# A nanobody against an Xcc1710-like protein, mutation by mutation

The surface we are looking at belongs to an Xcc1710-like domain-containing protein from Gammaproteobacteria. Our nanobody covers an exposed strand, the helices beside it and some nearby loops, where hydrophobic side chains mix with charged ones. Nothing here is measured at the bench: every structure and binding effect is a computational prediction.

The target: MHFAEDRDIGEFAIRRYGPEGIEVNETLYPGPLLLTPERLETTGLPATLEALDEACLRPWLADRPEILLLGTGSRLRFPDPRLIAWVEAAGTGCEVMDTPAACRTWNILASDRRRVVALLFPL

The starting nanobody: QVQLVESGGGLVRTGGSLRLSCAASGSIRHLGARKWYRQAPGLQREWIATIFSRDPAYYASSVEGRFTGSRENEETVYLYLNNLEPEDTAVYYCEVFDYRSGRTYWGQGTQVTVSS

The two are predicted to dock like this:
Amino acid sequence: MHFAEDRDIGEFAIRRYGPEGIEVNETLYPGPLLLTPERLETTGLPATLEALDEACLRPWLADRPEILLLGTGSRLRFPDPRLIAWVEAAGTGCEVMDTPAACRTWNILASDRRRVVALLFPL
Amino acid sequence: QVQLVESGGGLVRTGGSLRLSCAASGSIRHLGARKWYRQAPGLQREWIATIFSRDPAYYASSVEGRFTGSRENEETVYLYLNNLEPEDTAVYYCEVFDYRSGRTYWGQGTQVTVSS
């Protein structure tokens, strides 16, 4: 899937996604990927949604971003309910969707300069 | 392009129950989970529940065990408020994220008042 939009998305624009990974700018990322308006990370992330916990998210949510955008892979899946409750109770909106939807949403939120943290699991 | 309307609030005695509803209309095909917040006088708005399409609702610790969320259909969700206490007095708001537009929509709120 290609995004042929003329938006100014900022530093990290998702250009395409597929079974091979998620392309941000000109680089393909085959594994889990974390994006903020200022950072892209591939290390220190859980390999699977089921391994996601508070410890992984805590550094990224310390500044209370508006939205944690969670892309769950090729299908909508749900993390531990206690994790979602923890994120929401700390004051960050948690939005859970499949990774294709999360990629599209990231580009929209980034182009609006929203304070978003996206954690994207591969298809 | 999305409107949310809450209803079901009212005056109830301590220990009583209410059912709140949140009806979405407009362009609803790309909505995220339906969320409930409340705001007591003089306090900040507080998240209390998230209702997904087919999974159990998720709750703030302050209401867990007393409040139950359910989804009727793509348009309408409910929040059942049980064993209400005076501290539950607040305006209750429904919220949804539209992941096609990136916009967050809020209802106007419904007042819940719990008397001693």
């Amino acid at each position: 899937m290609h995004f042929a939009e003329d938006r100014d998305i900022g530093e990290f624009a998702i250009r395409r996604y597929g079974p091979e990974g998620i392309e941000v700018n000109e680089t393909l990322y085959p594994g889990p990927l974390l994006l903020t308006p200022e950072r892209l990370e591939t290390t220190g992330l859980p390999a699977t949604l089921e391994a996601l916990d508070e410890a992984c998210l805590r550094p990224w949510l310390a500044d209370r971003p508006e939205i944690l955008l969670l892309g769950t892979g090729s299908r909508l899946r749900f993390p531990d309910p206690r994790l979602i409750a923890w994120v929401e109770a700390a004051g960050t909106g948690c939005e859970v969707m499949d990774t294709p939807a999360a990629c599209r949403t990231w580009n929209i939120l980034a182009s609006d300069r929203r304070r978003v943290v996206a954690l994207l699991f591969p298809l | 392009q999305v409107q949310l309307v809450e209803s079901g609030g009212g005056l109830v005695r301590t220990g009583g129950s209410l059912r709140l509803s949140c009806a979405a209309s407009g362009s609803i095909r790309h909505l995220g989970a339906r969320k409930w917040y409340r705001q007591a006088p003089g306090l900040q708005r507080e998240w209390i529940a998230t209702i997904f399409s087919r999974d159990p609702a998720y709750y703030a610790s302050s209401v867990e065990g007393r409040f139950t969320g359910s989804r009727e259909n793509e348009e309408t969700v409910y929040l059942y408020l049980n064993n209400l206490e005076p501290e539950d007095t607040a305006v209750y708001y429904c919220e949804v994220f539209d992941y096609r537009s990136g916009r967050t929509y809020w209802g106007q709120g419904t007042q819940v008042t719990v008397s001693s």

We number sequentially along each chain, without an antibody numbering scheme. At the outset, binder K35 forms salt bridges with target E88 and E95, while the binder's W47, F52, Y58 and F97 lie against the surrounding surface. Each variant is built on the current lead, initially this starting design, and compared with it.

## G32N

With G32N included, the binder is predicted to outbind the starting design. This CDR1 glycine only grazes target E95, whereas asparagine hydrogen-bonds to the backbone of target V96. A short amide plausibly suits the strand's exposed backbone. This becomes the current lead.

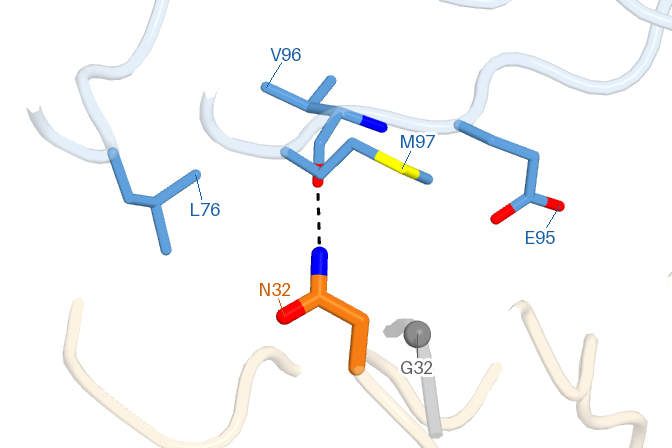
G32N beside target L76, E95, V96 and M97, with the old side chain gray, the new one orange and target residues blue. Each close-up shows one of several predicted models, with close polar atoms joined by dashes; some don't hold up in repeat predictions, and the text doesn't count them.

## Y99I

The modelled grip of the Y99I variant neither tightens nor loosens. In CDR3, isoleucine keeps tyrosine's contact with target M97 but loses the backbone hydrogen bond to target T105, while binder W47 picks up target I84. The ring seems dispensable, but we keep the lead.

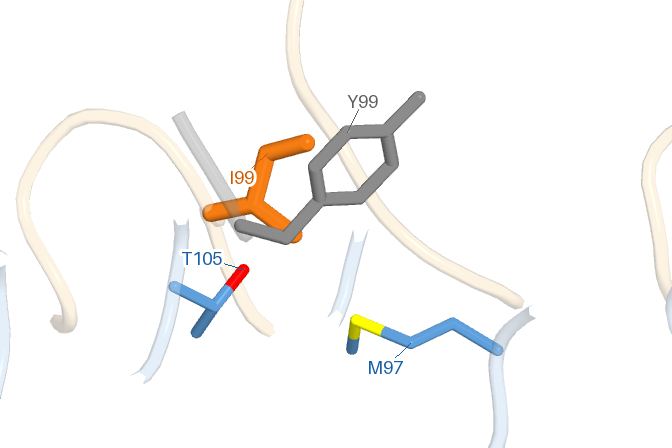
Y99I with target M97 and T105.

## G102K

G102K seems to hurt predicted binding badly. The CDR3 glycine makes a backbone hydrogen bond to target R114; with lysine, the binder cannot be placed reliably. A long, positive side chain may be unwelcome so near an arginine. Glycine stays.

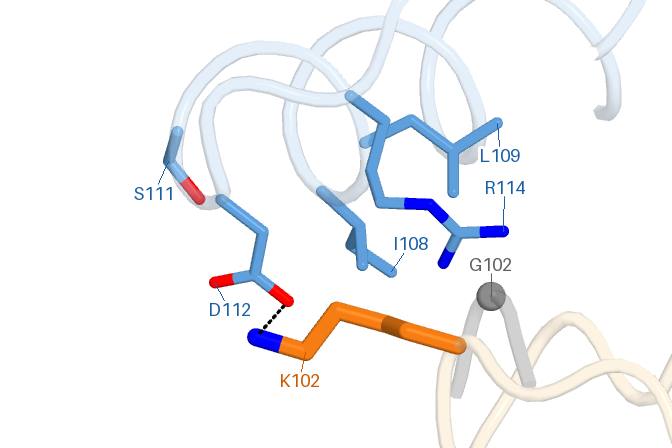
G102K near target I108, L109, D112 and R114.

## T50F

With T50F, we expect the binder to track the current lead closely. The CDR2 threonine just brushes target E88, while phenylalanine rests on target F78 and I84. Binder Y37 and W47 also gain contacts, but binder F52 loses target V96. The changes may cancel, and we leave T50F behind.

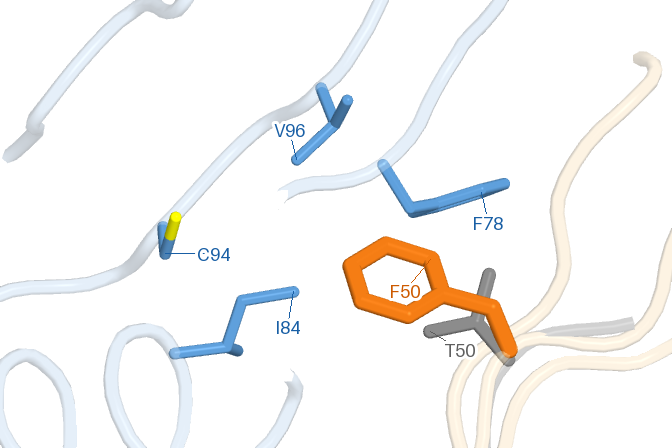
T50F with target F78, I84, C94 and V96, the old binder laid onto the new pose.

## N32H + T50Y + P56F

This variant's predicted grip loosens. Histidine trades the hydrogen bond to target V96 for contact with target M97. In CDR2, tyrosine reaches target I84, and phenylalanine meets target F78 where proline had no steady partner. The added packing may not repay the lost bond, though we cannot separate the mutations. None is kept.

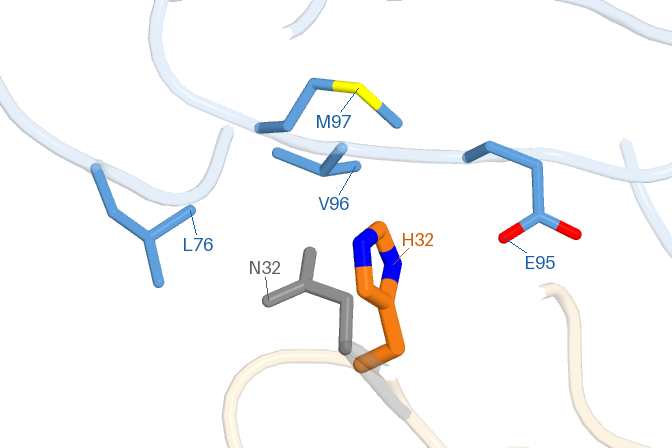
N32H with target L76, E95, V96 and M97.

## T104L

In the model, T104L seems to hurt binding. This CDR3 threonine skims target R114, and leucine merely skims both R114 and target E66. Binder Y37 also loses a hydrogen bond to target E88. Perhaps a greasy group fits poorly on this charged rim, and the lead stands.

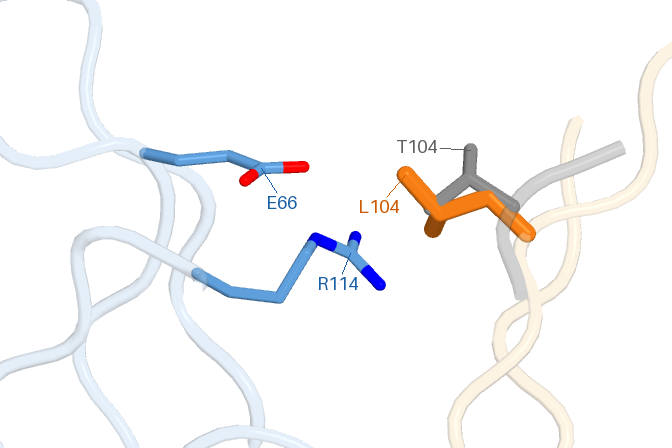
T104L beside target E66 and R114.

## Y58F + S101G + T104H

With these mutations, the binder is expected to fall far short of the current lead. In CDR2, phenylalanine preserves tyrosine's packing on target P81 and I84. In CDR3, glycine drops serine's faint contact with target D112, and histidine gains a hydrogen bond to target E66. Elsewhere, binder Y37 loses its bond to target E88, and binder F52 leaves target V96. Those losses may contribute, but no single mutation can be blamed. We discard the set.

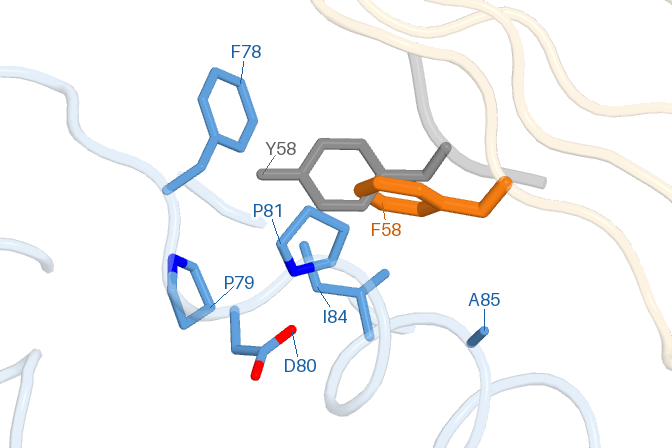
Y58F with target F78, P79, P81 and I84.

## N32M

The computed grip of the N32M variant weakens. Methionine lies against target L76 but cannot reproduce asparagine's hydrogen bond to target V96. That suggests the polar contact is worth more here, so asparagine remains.

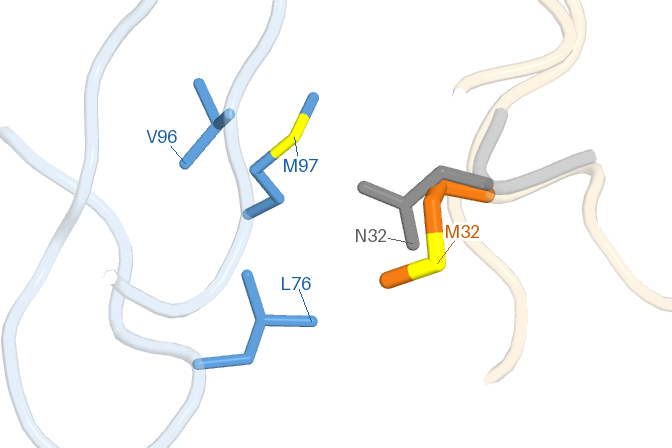
N32M with target L76, V96 and M97.

## F97K

F97K looks very damaging to predicted binding. This CDR3 phenylalanine sits among target I67, E95, M97, T105 and L109, and lysine leaves us without a trustworthy pose. Despite the nearby glutamate, this largely hydrophobic hollow probably resists burying a charge. We keep phenylalanine.

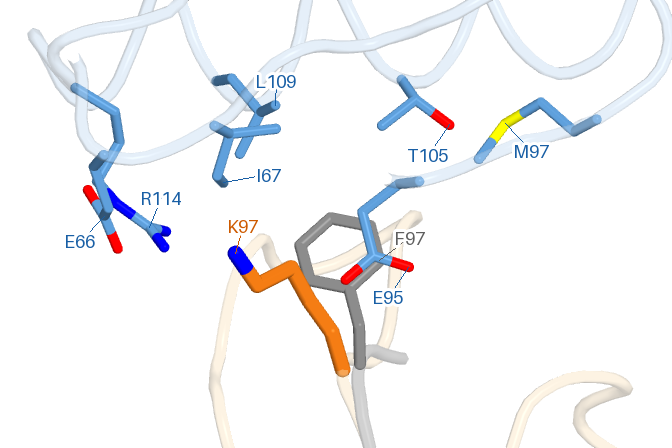
F97K laid onto the earlier design's pose, among target I67, E95, M97, T105 and L109.

## D55L + Y58Q + Y99T

Carrying these mutations, the binder is predicted to underperform the current lead by a wide margin. Beforehand, binder D55 grazes target F78, binder Y58 covers target P81 and I84, and binder Y99 engages target M97 and T105. Afterwards, no dependable complex emerges. Losing the ring at 58 is a plausible but untested cause. All are dropped.

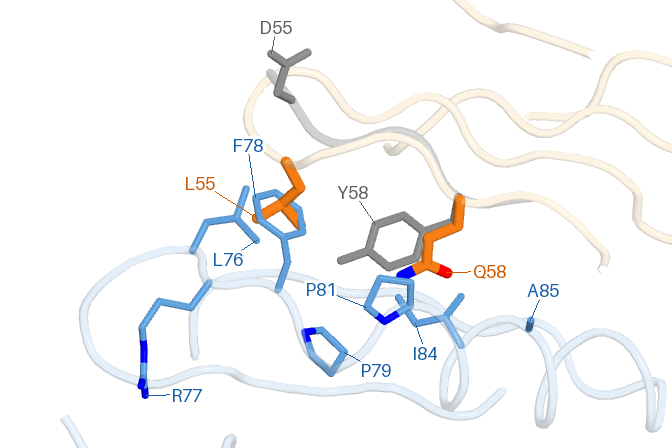
Y58Q and D55L laid onto the earlier design's pose, near target F78, P81 and I84.

## N32Y

The N32Y variant's hold slackens in the prediction. Tyrosine leans on target L76 and M97, giving up the bond to target V96. As with methionine, extra bulk seems a poor exchange, and the lead is unchanged.

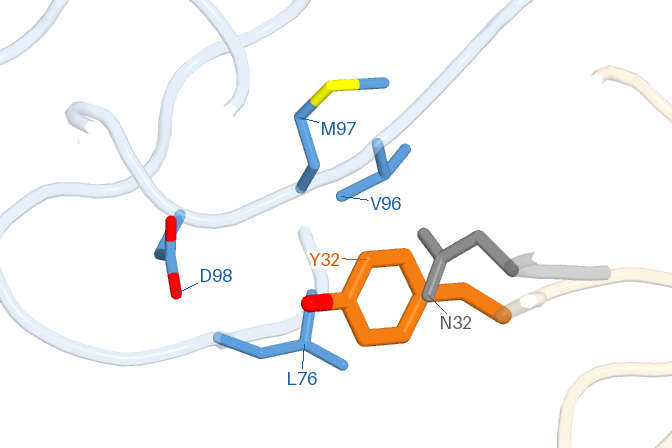
N32Y with target L76, V96, M97 and D98.

## Y99S

Y99S seems to help computed binding. Serine retains the contact with target M97 and the backbone hydrogen bond to target T105, and now also packs against T105. A small side chain may let the loop settle closer while preserving the bond that isoleucine loses. This is now the current lead.

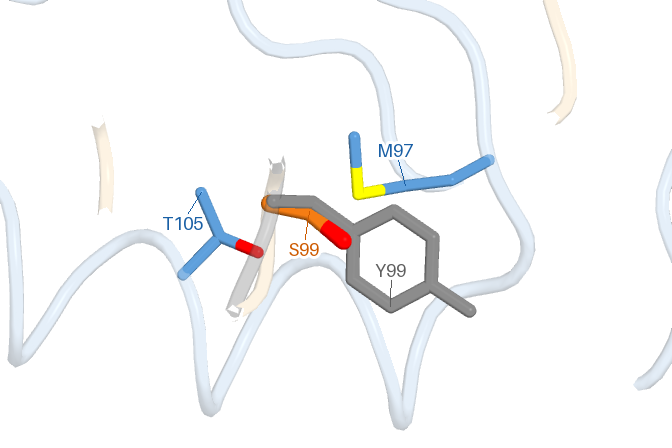
Y99S with target M97 and T105.

## N32W + Y58W + F97L

With this combination, we expect the binder to trail the current lead badly. Tryptophan at 32 swaps the hydrogen bond for packing on target L76, M97, D98 and A101. Tryptophan at 58 leaves target P81 and reaches target P79 and V96. Leucine keeps target E95 but loses I67, T105 and L109, and binder S99 no longer packs on T105. An underfilled hollow could contribute, but the effects are entangled. We keep none.

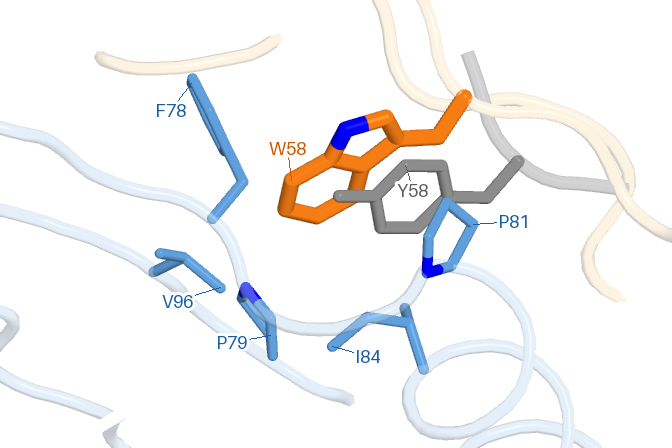
Y58W with target F78, P79, P81, I84 and V96.

## F97Q

The predicted grip of the F97Q variant loosens drastically. Glutamine replaces the ring lying on target I67, E95, T105 and L109, and the binding position becomes uncertain. Since glutamine is neutral, losing hydrophobic bulk may matter even without a charge. The lead stands.

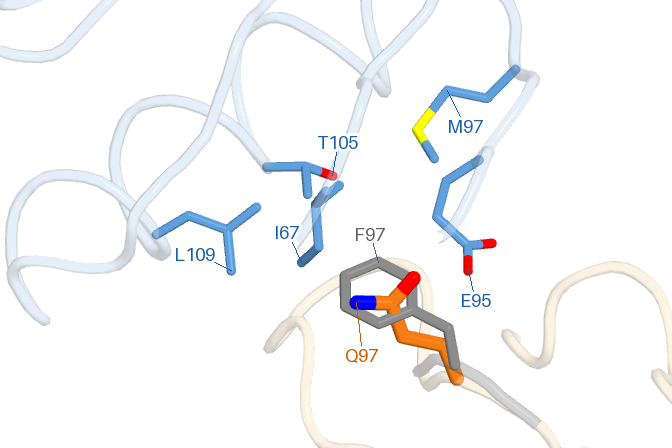
F97Q laid onto the earlier design's pose, among target I67, E95, T105 and L109.

## L31I + G102A + T104S

Together, these seem not to matter for modelled binding. Binder positions 31, in CDR1, and 104 have no steady target contact before or after. Alanine keeps the backbone bond to target R114 and adds packing on target I108 and L109, while binder F97 gains target M97 and binder S99 loses its packing on target T105. A methyl group apparently fits at 102, but the set is not adopted.

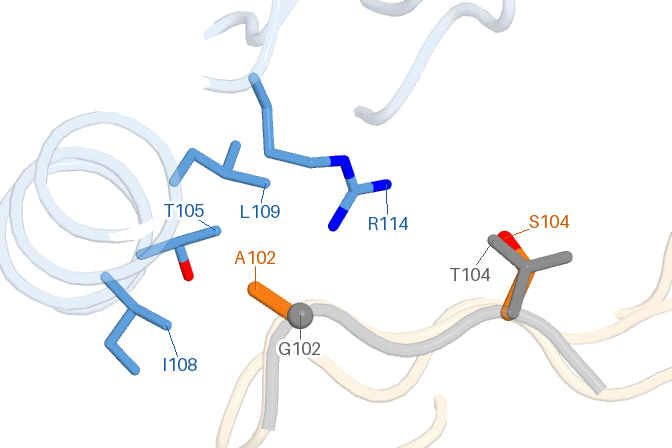
G102A and T104S with target T105, I108, L109 and R114.

## F97K with serine at 99

With F97K on this lead, the binder is again predicted to do far worse. The ring on target I67, E95, T105 and L109 is gone, and no convincing pose results. Serine at 99 does not rescue it, so phenylalanine stays.

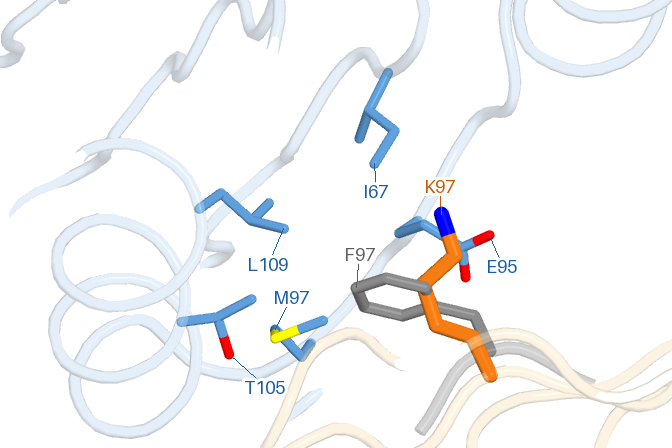
F97K laid onto the earlier design's pose, near target I67, E95, M97, T105 and L109.

## F52W + D55G + T104S

This variant's predicted grip tightens. In CDR2, tryptophan keeps phenylalanine's contacts with target F78 and V96 but loses target I84. Glycine, like aspartate, only grazes target F78, position 104 still has no steady partner, and binder Y58 stops packing on F78. The contacts do not explain the gain, and no mutation can take sole credit. We carry the whole set forward.

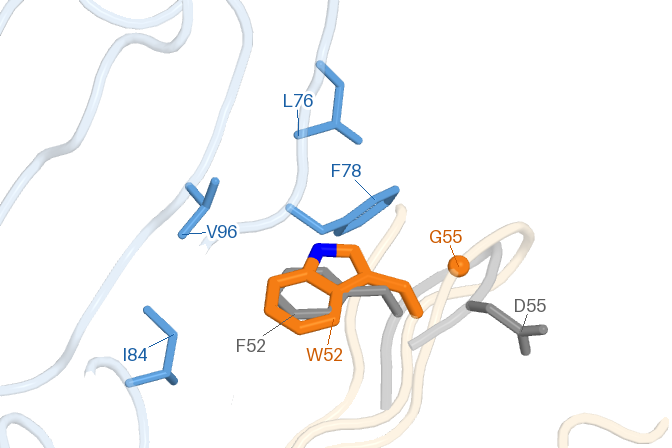
F52W and D55G with target L76, F78, I84 and V96.

## The resulting design

The best design overall combines G32N, F52W, D55G, Y99S and T104S. It is predicted to bind far better than the start, with a confidently modelled interface.

Its sequence: QVQLVESGGGLVRTGGSLRLSCAASGSIRHLNARKWYRQAPGLQREWIATIWSRGPAYYASSVEGRFTGSRENEETVYLYLNNLEPEDTAVYYCEVFDSRSGRSYWGQGTQVTVSS

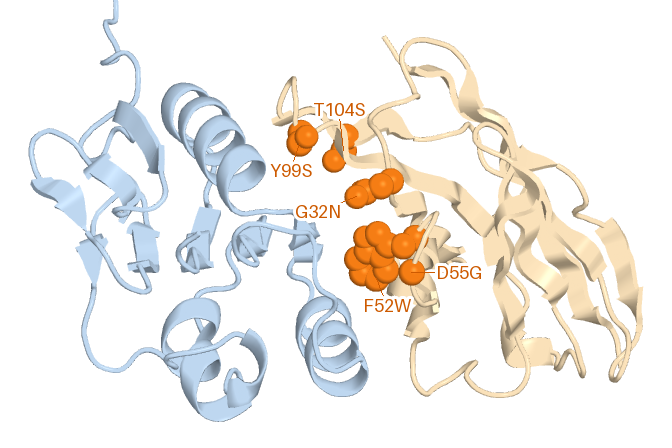
The whole final complex, target pale blue and binder pale orange, with side chains that differ from the start as orange spheres.

## What this target wants

The predictions favor phenylalanine at binder position 97, filling the hollow formed by target I67, E95, T105 and L109. They also favor an aromatic face, with binder W47 on target A85 and E88, W52 on F78 and V96, and Y58 on P81 and I84. Binder K35 supplies salt bridges to target E88 and E95, though neither K35 nor W47 is varied here.

Small residues suit the CDR3 backbone contacts: serine at 99 against target T105, and glycine, or possibly alanine, at 102 against target R114. Asparagine is preferred at binder position 32, although its hydrogen bond to target V96 is not evident in the final model.

The predictions argue against lysine or glutamine at binder position 97, lysine at 102, bulky residues at 32 and leucine at 104. On this surface, extra packing alone does not reliably improve predicted binding.